The target is a bacterial DUF2147 domain-containing protein: MHFLIPAFLALALGVTTLTGGAAAASIEGSWAGGGTVRLKDGGVEKVRCRVKYEPGTGKTFVLYANCAHSNGTFQQSGRVVQRSSSQYTGRLYSEQYSVSGDVSIKVSGSRQTVTAVSPKGSATLTLRKQ

The starting antibody Fv, with heavy (HC) and light (LC) chains each numbered sequentially: VH: EVQLVQSGAEVKKPGESLKISCKGSGYKFTFELMGWVRQMPGKGLEWMGIIHIYFSSTRYSPSFQGQVTISADKSITTAYLQWSSLKASDTAMYYCARGISLERTLQYDLWGQGTLVTVSS VL: DIVMTQTPLSSPVTLGQPASISCRSSQSVLRYGIVNFLSWLQQRPGQPPRLLIYEASNRASGVPDRFSGSGAGTDFTLKISRVEAEDVGVYYCMQTVQHPSTFGGGTKVEIK

The two are predicted to dock like this:
């Protein structure tokens, strides 16, 4: 039987091109960008962050953020759960301040918008896939 | 099995260096923190400091700042506590403890068996 | 630093009777209006510490239900409803709300 494989591959390719797309984009990997932090006392700081997401169990992802503001750097970790193809929610934790907060992430292609809220303030960041 | 296994007991003289280890297994080592706790003979517990494994960032109790170095090697899932020059007053039991960082509060939910360090002439 | 003060220093208890240990912090360990950064540890003779209670009142995995924690803010209590021989040891409260984390001085529970 000489060349049956090419015929099957052609059929498979024809079907997959119609259903394929970026709809299943994963948050996994490295992202970078910046935004603002609004402190509860009224202060506003610009921040720039590099964020890495690693898969956890099920629909969970662990994140590690390395961030900078005008007077130094800080680090955060967190855990988010995929709620839909484009939405993730979870919590962030700052070991230094023993503070946790809620995080919401919307992903659109190679961009994400991060909103975080804690008793100490709020943040909004825009990140791009690296 | 989830566990922390510490290096064995040490008998040292004042002025010598020492590096003790704490190997974590059965969990994702980089997801959590590692703390170090001293217990002097017949005394209570003293928090020495903590390392965030992924970032290799450390925080020390003021009582231990500059007295010890906390570090980790992610590739062998091992945290370290190190002295450059031991004193007799460093004679104590030393515990490593896993800090759960991805929950609502920091908790030390898993403890090593301890490393006894004896410093005497 | 947050100072943690435990009472009593020693708690001799008849087997099968309750024990109660108090912990007071010099500053509130309550955050977010609802979360207390307060843990209780058990150290049996010759053993490492073991987590008993986290967030003031939640039992850690494998901890018998005769152990219970209560309190908020600055005042906390660990109770053992019926002391068993295996409960002999030293109990510590610990705050993790800010660095340095600090422990109470310990309470020795022993059978009389």
């Amino acid at each position: 039987m000489h060349f049956l494989i090419p015929a099957f591959l052609a059929l498979a390719l024809g079907v997959t091109t119609l259903t394929g797309g970026a709809a299943a984009a994963s948050i996994e990997g490295s992202w970078a960008g910046g935004g603002t932090v609004r402190l509860k006392d009224g202060g506003v700081e610009k921040v720039r962050c590099r964020v890495k997401y690693e898969p956890g169990t099920g629909k969970t992802f662990v994140l590690y953020a390395n961030c900078a503001h005008s007077n130094g750097t800080f680090q955060q970790s967190g855990r988010v759960v995929q709620r839909s193809s484009s939405q993730y929610t979870g919590r962030l934790y700052s070991e230094q301040y023993s503070v946790s907060g809620d995080v919401s992430i919307k992903v659109s292609g190679s961009r994400q918008t991060v909103t975080a809220v804690s008793p100490k303030g709020s943040a909004t960041l825009t990140l791009r896939k690296q | 099995e989830v566990q922390l296994v510490q290096s064995g007991a040490e008998v040292k003289k004042p002025g010598e260096s020492l590096k003790i280890s704490c190997k974590g297994s059965g969990y994702k080592f980089t997801f959590e923190l590692m703390g170090w706790v001293r217990q002097m003979p017949g005394k209570g517990l003293e928090w020495m400091g903590i390392i965030h494994i992924y970032f290799s960032s450390t925080r020390y109790s003021p009582s231990f700042q500059g007295q010890v170095t906390i570090s980790a090697d992610k590739s062998i899932t091992t945290a370290y506590l190190q002295w450059s020059s031991l004193k007799a007053s460093d004679t104590a039991m030393y515990y490593c403890a896993r800090g759960i960082s991805l929950e609502r509060t920091l908790q030390y939910d898993l403890w090593g068996q301890g490393t006894l360090v004896t410093v005497s002439s | 630093d947050i100072v943690m003060t435990q009472t009593p220093l020693s708690s001799p208890v008849t087997l099968g009777q309750p024990a109660s240990i108090s912990c007071r912090s010099s500053q509130s360990v309550l955050r977010y209006g609802i979360v207390n950064f307060l843990s209780w540890l058990q150290q049996r003779p010759g053993q490492p510490p073991r987590l008993l209670i986290y967030e003031a009142s939640n039992r850690a995995s494998g901890v018998p239900d005769r152990f219970s924690g209560s309190g908020a803010g600055t005042d906390f209590t660990l109770k053992i409803s019926r002391v068993e021989a295996e409960d002999v040891g030293v109990y510590y409260c610990m705050q993790t709300v800010q660095h340095p984390s600090t422990f109470g001085g310990g309470t020795k529970v022993e059978i009389k």

All structures and binding effects described here were computed, not measured.

## Mutant 1: HC Phe55Arg

With HC Phe55Arg, predicted binding dropped relative to the starting design. The phenylalanine had rested against target Tyr64, Ala65, Gln75 and Gln76, whereas the arginine mutant could not be placed reliably. A flexible, charged side chain probably substitutes poorly for a flat ring on this patch.

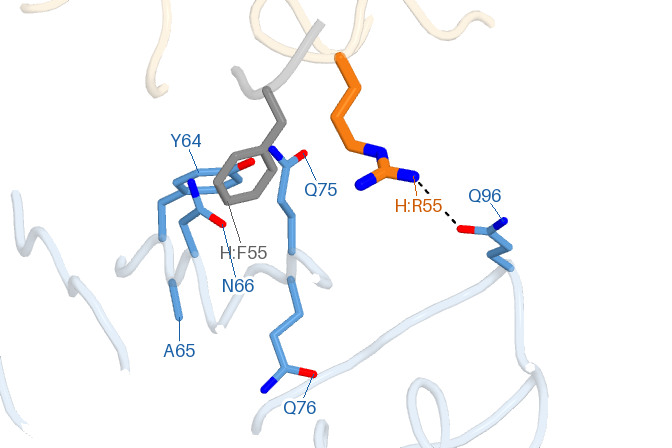
HC Phe55Arg near target Tyr64, Ala65, Gln75 and Gln76, with the old side chain gray, the new one orange and target residues blue. In every panel, a dashed line is a polar contact in that particular model; only those that persist from model to model count as bonds in the text.

## Mutant 2: HC Tyr54Phe

The computed effect of HC Tyr54Phe was a decrease in binding. The tyrosine had packed against target Tyr64, and the mutant's position was uncertain. Since this swap removes only a hydroxyl, that group may matter, although the packing contact does not show why.

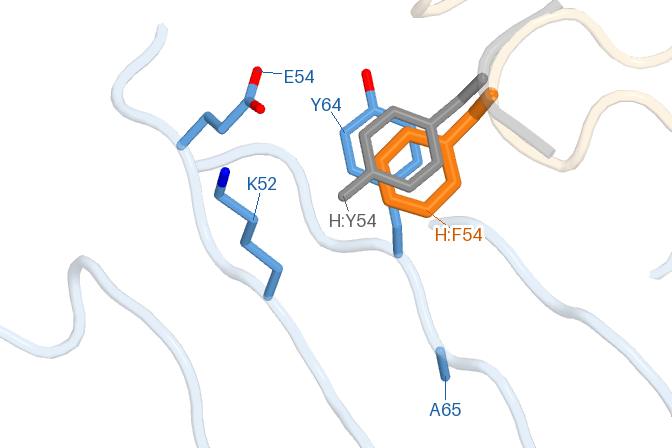
HC Tyr54Phe overlaid on the earlier pose, near target Lys52, Glu54 and Tyr64.

## Mutant 3: HC Arg59Glu/LC His99Phe

HC Arg59Glu/LC His99Phe was predicted to lower affinity. The arginine had touched target Gln96, and the histidine had hydrogen-bonded to the backbone and side chain of target Glu95. No dependable model of the complex emerged. Adding negative charge near Glu95 and removing a hydrogen-bond partner could each be costly.

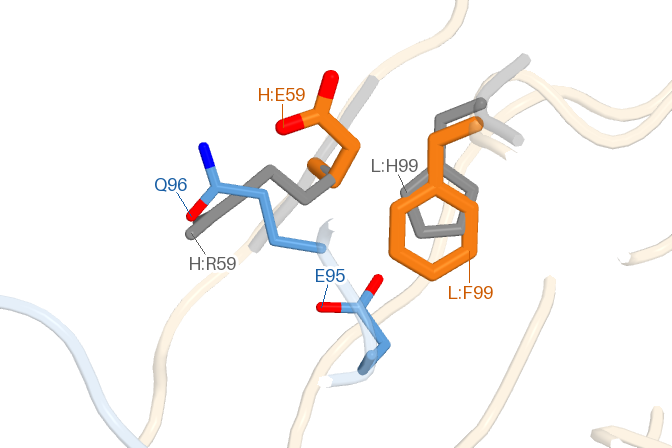
HC Arg59Glu/LC His99Phe overlaid on the earlier pose, near target Glu95 and Gln96.

## Mutant 4: HC Tyr54Gln

With HC Tyr54Gln in place, the antibody was expected to bind worse. Glutamine can hydrogen-bond but lacks the ring that had met target Tyr64. Its own contacts were unresolved, but polarity alone appeared insufficient here.

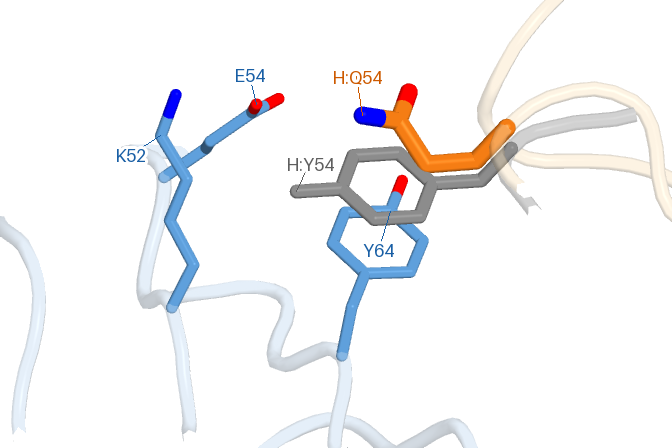
HC Tyr54Gln overlaid on the earlier pose, near target Lys52, Glu54 and Tyr64.

## Mutant 5: HC Tyr54Leu

Modelled binding fell with HC Tyr54Leu. Leucine offered a nonpolar surface for target Tyr64 but gave no trustworthy pose. Together, the swaps here suggested that the position needs both ring and hydroxyl. The starting design remained the best so far.

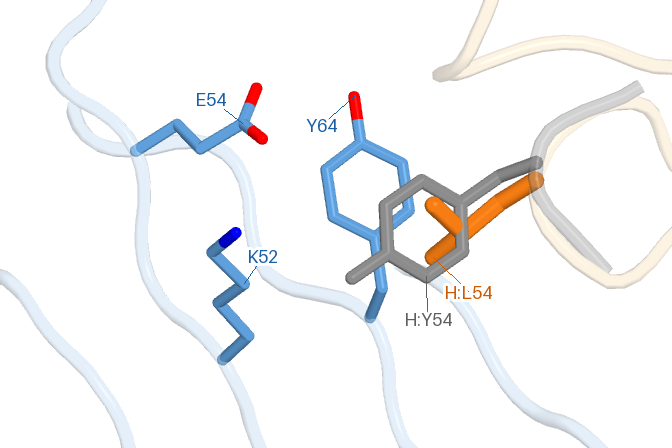
HC Tyr54Leu beside target Lys52, Glu54 and Tyr64.

## Mutant 6: HC Glu32Asp

For HC Glu32Asp, the computed change was a large increase in binding. Neither residue held a steady contact with the target. Elsewhere, however, HC Lys28 gained a salt bridge to target Glu54, and HC Leu102 a backbone hydrogen bond to target Arg91. The shorter acid may have acted indirectly, letting the loops settle differently. This became the best design so far.

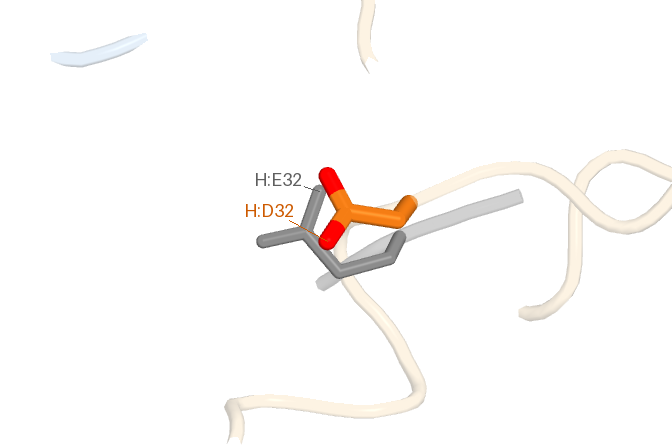
HC Glu32Asp, with no target residue near enough to draw.

## Mutant 7: HC Arg59Ser/LC Val97Ser

HC Arg59Ser/LC Val97Ser was modelled as strongly affinity-lowering. In the best design so far, the arginine formed a salt bridge with target Glu95 and lay against Gln96, while the valine only grazed target Ser98. The mutant had no reliable placement. Losing the charge pair is a plausible cause, but neither swap was tested alone.

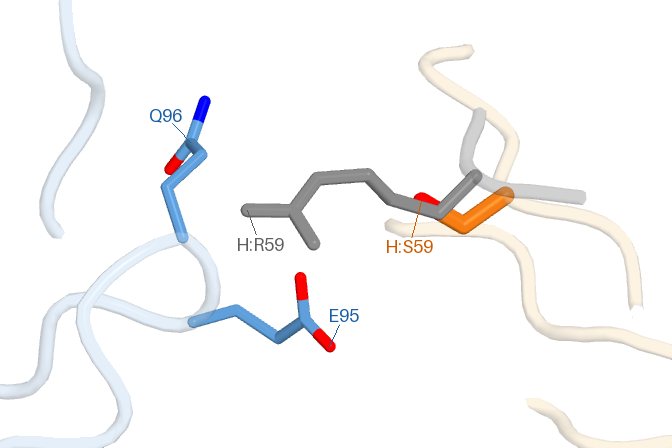
HC Arg59Ser beside target Glu95 and Gln96.

## Mutant 8: HC Leu102Asp

Carrying HC Leu102Asp, the antibody was predicted to bind far worse. Leucine had nestled against target Gly78 and Arg79 while forming its backbone hydrogen bond to Arg91. Aspartate yielded no convincing pose despite those nearby positive charges, suggesting that this spot favors nonpolar packing.

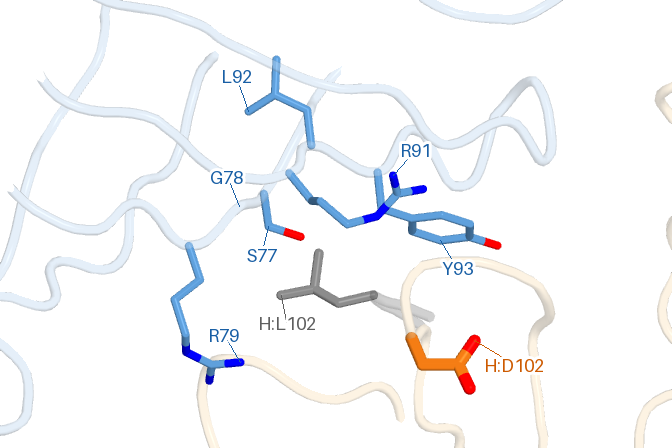
HC Leu102Asp overlaid on the earlier pose, near target Gly78, Arg79 and Arg91.

## Mutant 9: HC Phe55Met

Predicted binding dropped sharply with HC Phe55Met. The ring had covered target Tyr64, Ala65, Asn66, Gln75 and Gln76, and methionine's contacts could not be established. Because methionine is also hydrophobic, the ring's flat, rigid shape probably matters.

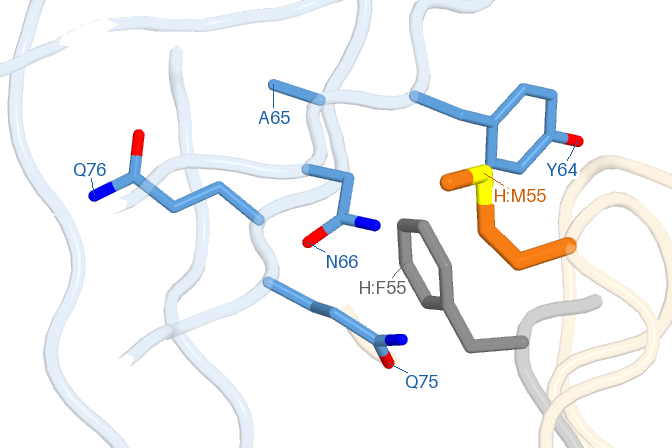
HC Phe55Met beside target Tyr64, Ala65, Asn66, Gln75 and Gln76.

## Mutant 10: LC Ser101Tyr

The modelled effect of LC Ser101Tyr was an increase in binding. Serine had made no lasting contact, whereas tyrosine hydrogen-bonded to target Glu95, presumably thanks to its longer reach. HC Ile50 also gained packing against Glu95, and HC Leu106 against target Tyr93.

In exchange, HC Leu102 lost its contacts with target Arg79 and Arg91, LC His99 stopped packing against Glu95, and HC Arg104 approached the like-charged Arg91. The swap was carried forward alongside HC Glu32Asp.

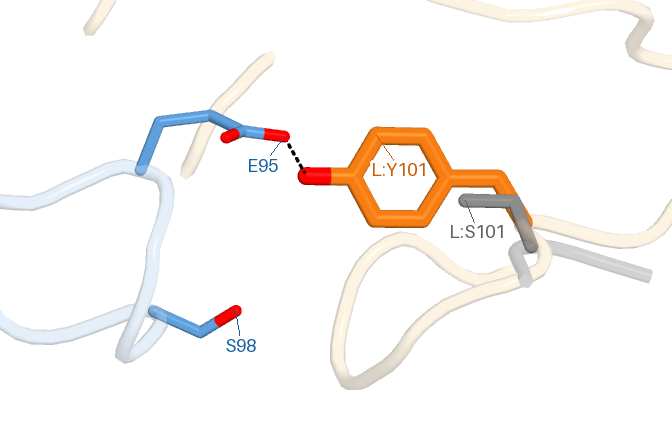
LC Ser101Tyr beside target Glu95 and Ser98.

## Mutant 11: HC Thr105Pro

HC Thr105Pro was predicted to reduce affinity greatly. Threonine had only brushed target Tyr93, so that contact hardly explains the loss, and the mutant's pose was uncertain. Proline restricts the backbone and removes an amide hydrogen, which may have distorted the CDR-H3 loop.

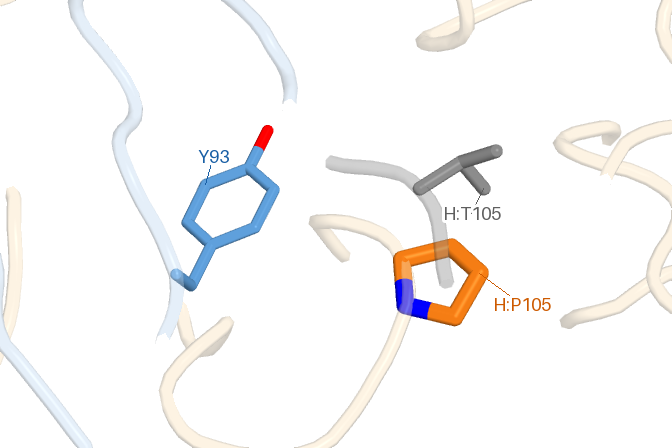
HC Thr105Pro beside target Tyr93.

## Mutant 12: HC Phe31Ala/HC Ser101Val

With HC Phe31Ala/HC Ser101Val, the antibody was expected to bind better. Phenylalanine had spanned target Val62, Tyr64, Ser77, Gly78 and Arg79. Alanine kept the Val62 contact and made a backbone hydrogen bond to Tyr64, against which HC His52 now also packed.

Valine, like serine before it, lay against target Tyr93, but offered more nonpolar surface. Either a closer fit around the alanine or better packing by the valine could account for the gain. Both swaps joined the best design so far.

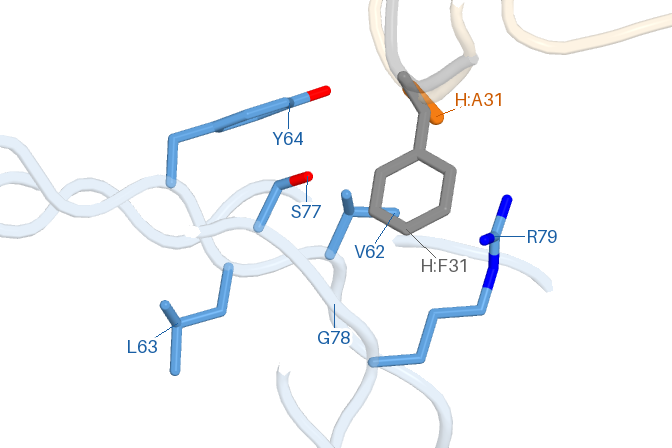
HC Phe31Ala beside target Val62, Tyr64, Ser77, Gly78 and Arg79.

## Mutant 13: HC Leu106Val

Computed binding declined with HC Leu106Val. Both residues packed against target Tyr93, but HC Thr30 lost its backbone hydrogen bond to target Tyr64. The shorter side chain may have shifted how the antibody sat, disturbing a different loop.

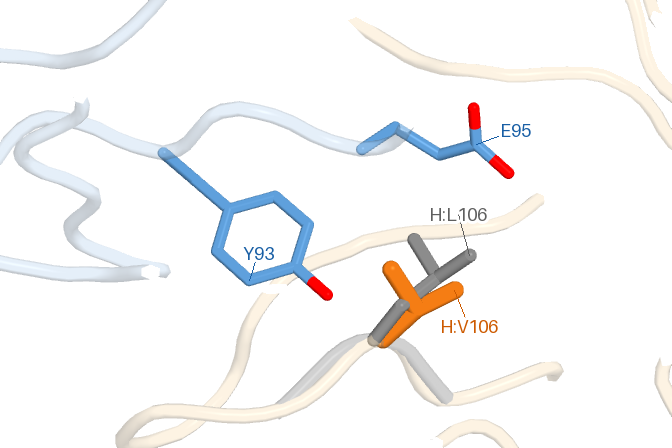
HC Leu106Val near target Tyr93 and Glu95, with the earlier binder overlaid on the new pose.

## Mutant 14: HC His52Val

The predicted change for HC His52Val was a decrease in binding. Histidine had leaned on target Tyr64 and hydrogen-bonded to Ser77. Valine made only glancing contact with target Glu95, and HC Phe55 lost touch with target Gln76. This site seemed to suit a ring that can also hydrogen-bond.

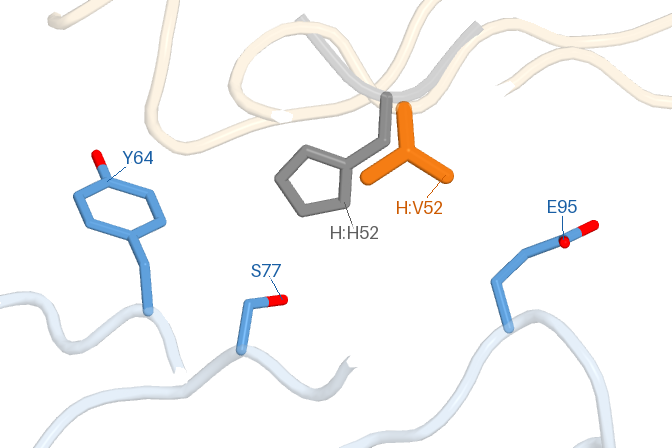
HC His52Val beside target Tyr64, Ser77 and Glu95.

## Mutant 15: HC Phe55Thr

HC Phe55Thr was computed to weaken affinity severely. No credible pose replaced the ring's broad contact with target Tyr64 to Asn66, Gln75 and Gln76. Small, branched threonine presumably could not supply the aromatic face that arginine and methionine had also lacked.

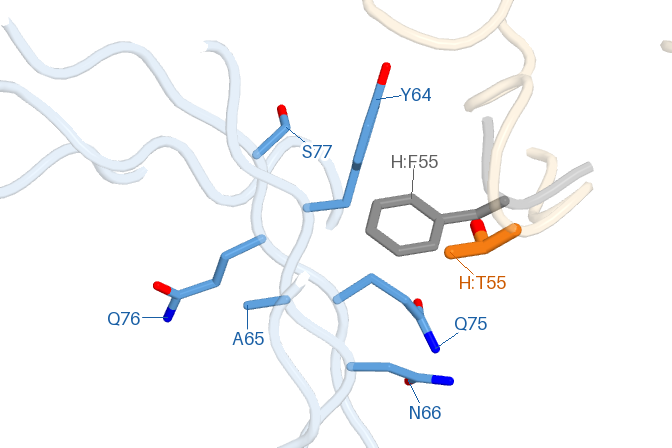
HC Phe55Thr beside target Tyr64, Ala65, Asn66, Gln75 and Gln76.

## Mutant 16: HC Ala31Ser/HC Arg59Leu

With HC Ala31Ser/HC Arg59Leu in place, the antibody was predicted to bind worse. Serine still touched target Val62 but traded the backbone hydrogen bond to Tyr64 for a hydrogen bond to Arg79. Leucine packed against target Glu95, whereas arginine had met Gln96.

HC Arg104 gained a backbone hydrogen bond to target Ser100, LC His99 regained packing against target Glu95, and LC Tyr101 hydrogen-bonded to target Ser98. However, Ser98 lost its packing with LC Phe37 and its backbone hydrogen bond with LC Val97. The losses may have outweighed the gains, though neither swap can be singled out.

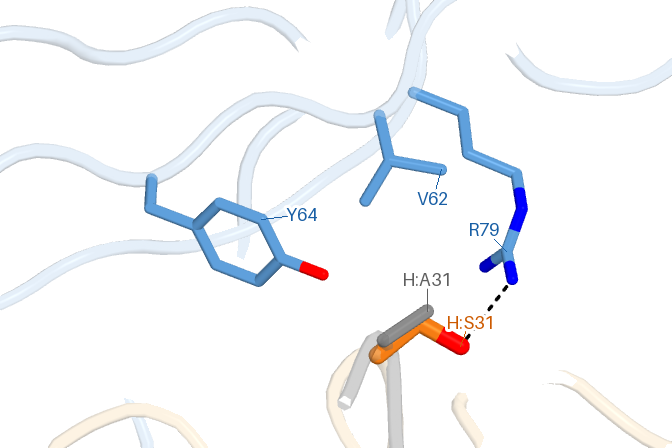
HC Ala31Ser beside target Val62, Tyr64 and Arg79.

## What this target wants

The best design overall was mutant 12, carrying HC Phe31Ala/HC Glu32Asp/HC Ser101Val/LC Ser101Tyr. Its interface was modelled with confidence, and its predicted binding was far better than that of the start.

Its sequence: VH: EVQLVQSGAEVKKPGESLKISCKGSGYKFTADLMGWVRQMPGKGLEWMGIIHIYFSSTRYSPSFQGQVTISADKSITTAYLQWSSLKASDTAMYYCARGIVLERTLQYDLWGQGTLVTVSS VL: DIVMTQTPLSSPVTLGQPASISCRSSQSVLRYGIVNFLSWLQQRPGQPPRLLIYEASNRASGVPDRFSGSGAGTDFTLKISRVEAEDVGVYYCMQTVQHPYTFGGGTKVEIK

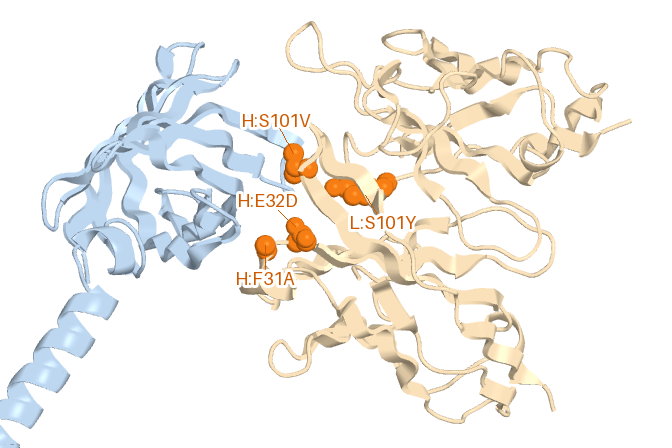
The whole final complex, with the target pale blue, the binder pale orange and side chains that differ from the start as orange spheres.

Around target Tyr64, the predictions favor rings: histidine at HC 52, tyrosine at HC 54 and phenylalanine at HC 55. They also favor aspartate over glutamate at HC 32. In the final model, this aspartate formed a salt bridge with target Arg79, as HC Lys28 did with target Glu54.

Near target Tyr93, the predictions prefer leucine at HC 102 and HC 106. Valine at HC 101 and alanine at HC 31 are supported only as a pair. Target Glu95 appears best served by hydrogen-bond donors, LC His99 and LC Tyr101, with HC Arg59 retained beside target Gln96. LC Tyr32, LC Phe37 and the backbone at LC 96 and 97 hold target Ser98.

The predictions argue against removing those rings or the HC Tyr54 hydroxyl, placing aspartate at HC 102 or proline at HC 105, and shortening HC Leu106. Every mutant that replaced HC Arg59 also fared worse, although each carried another swap.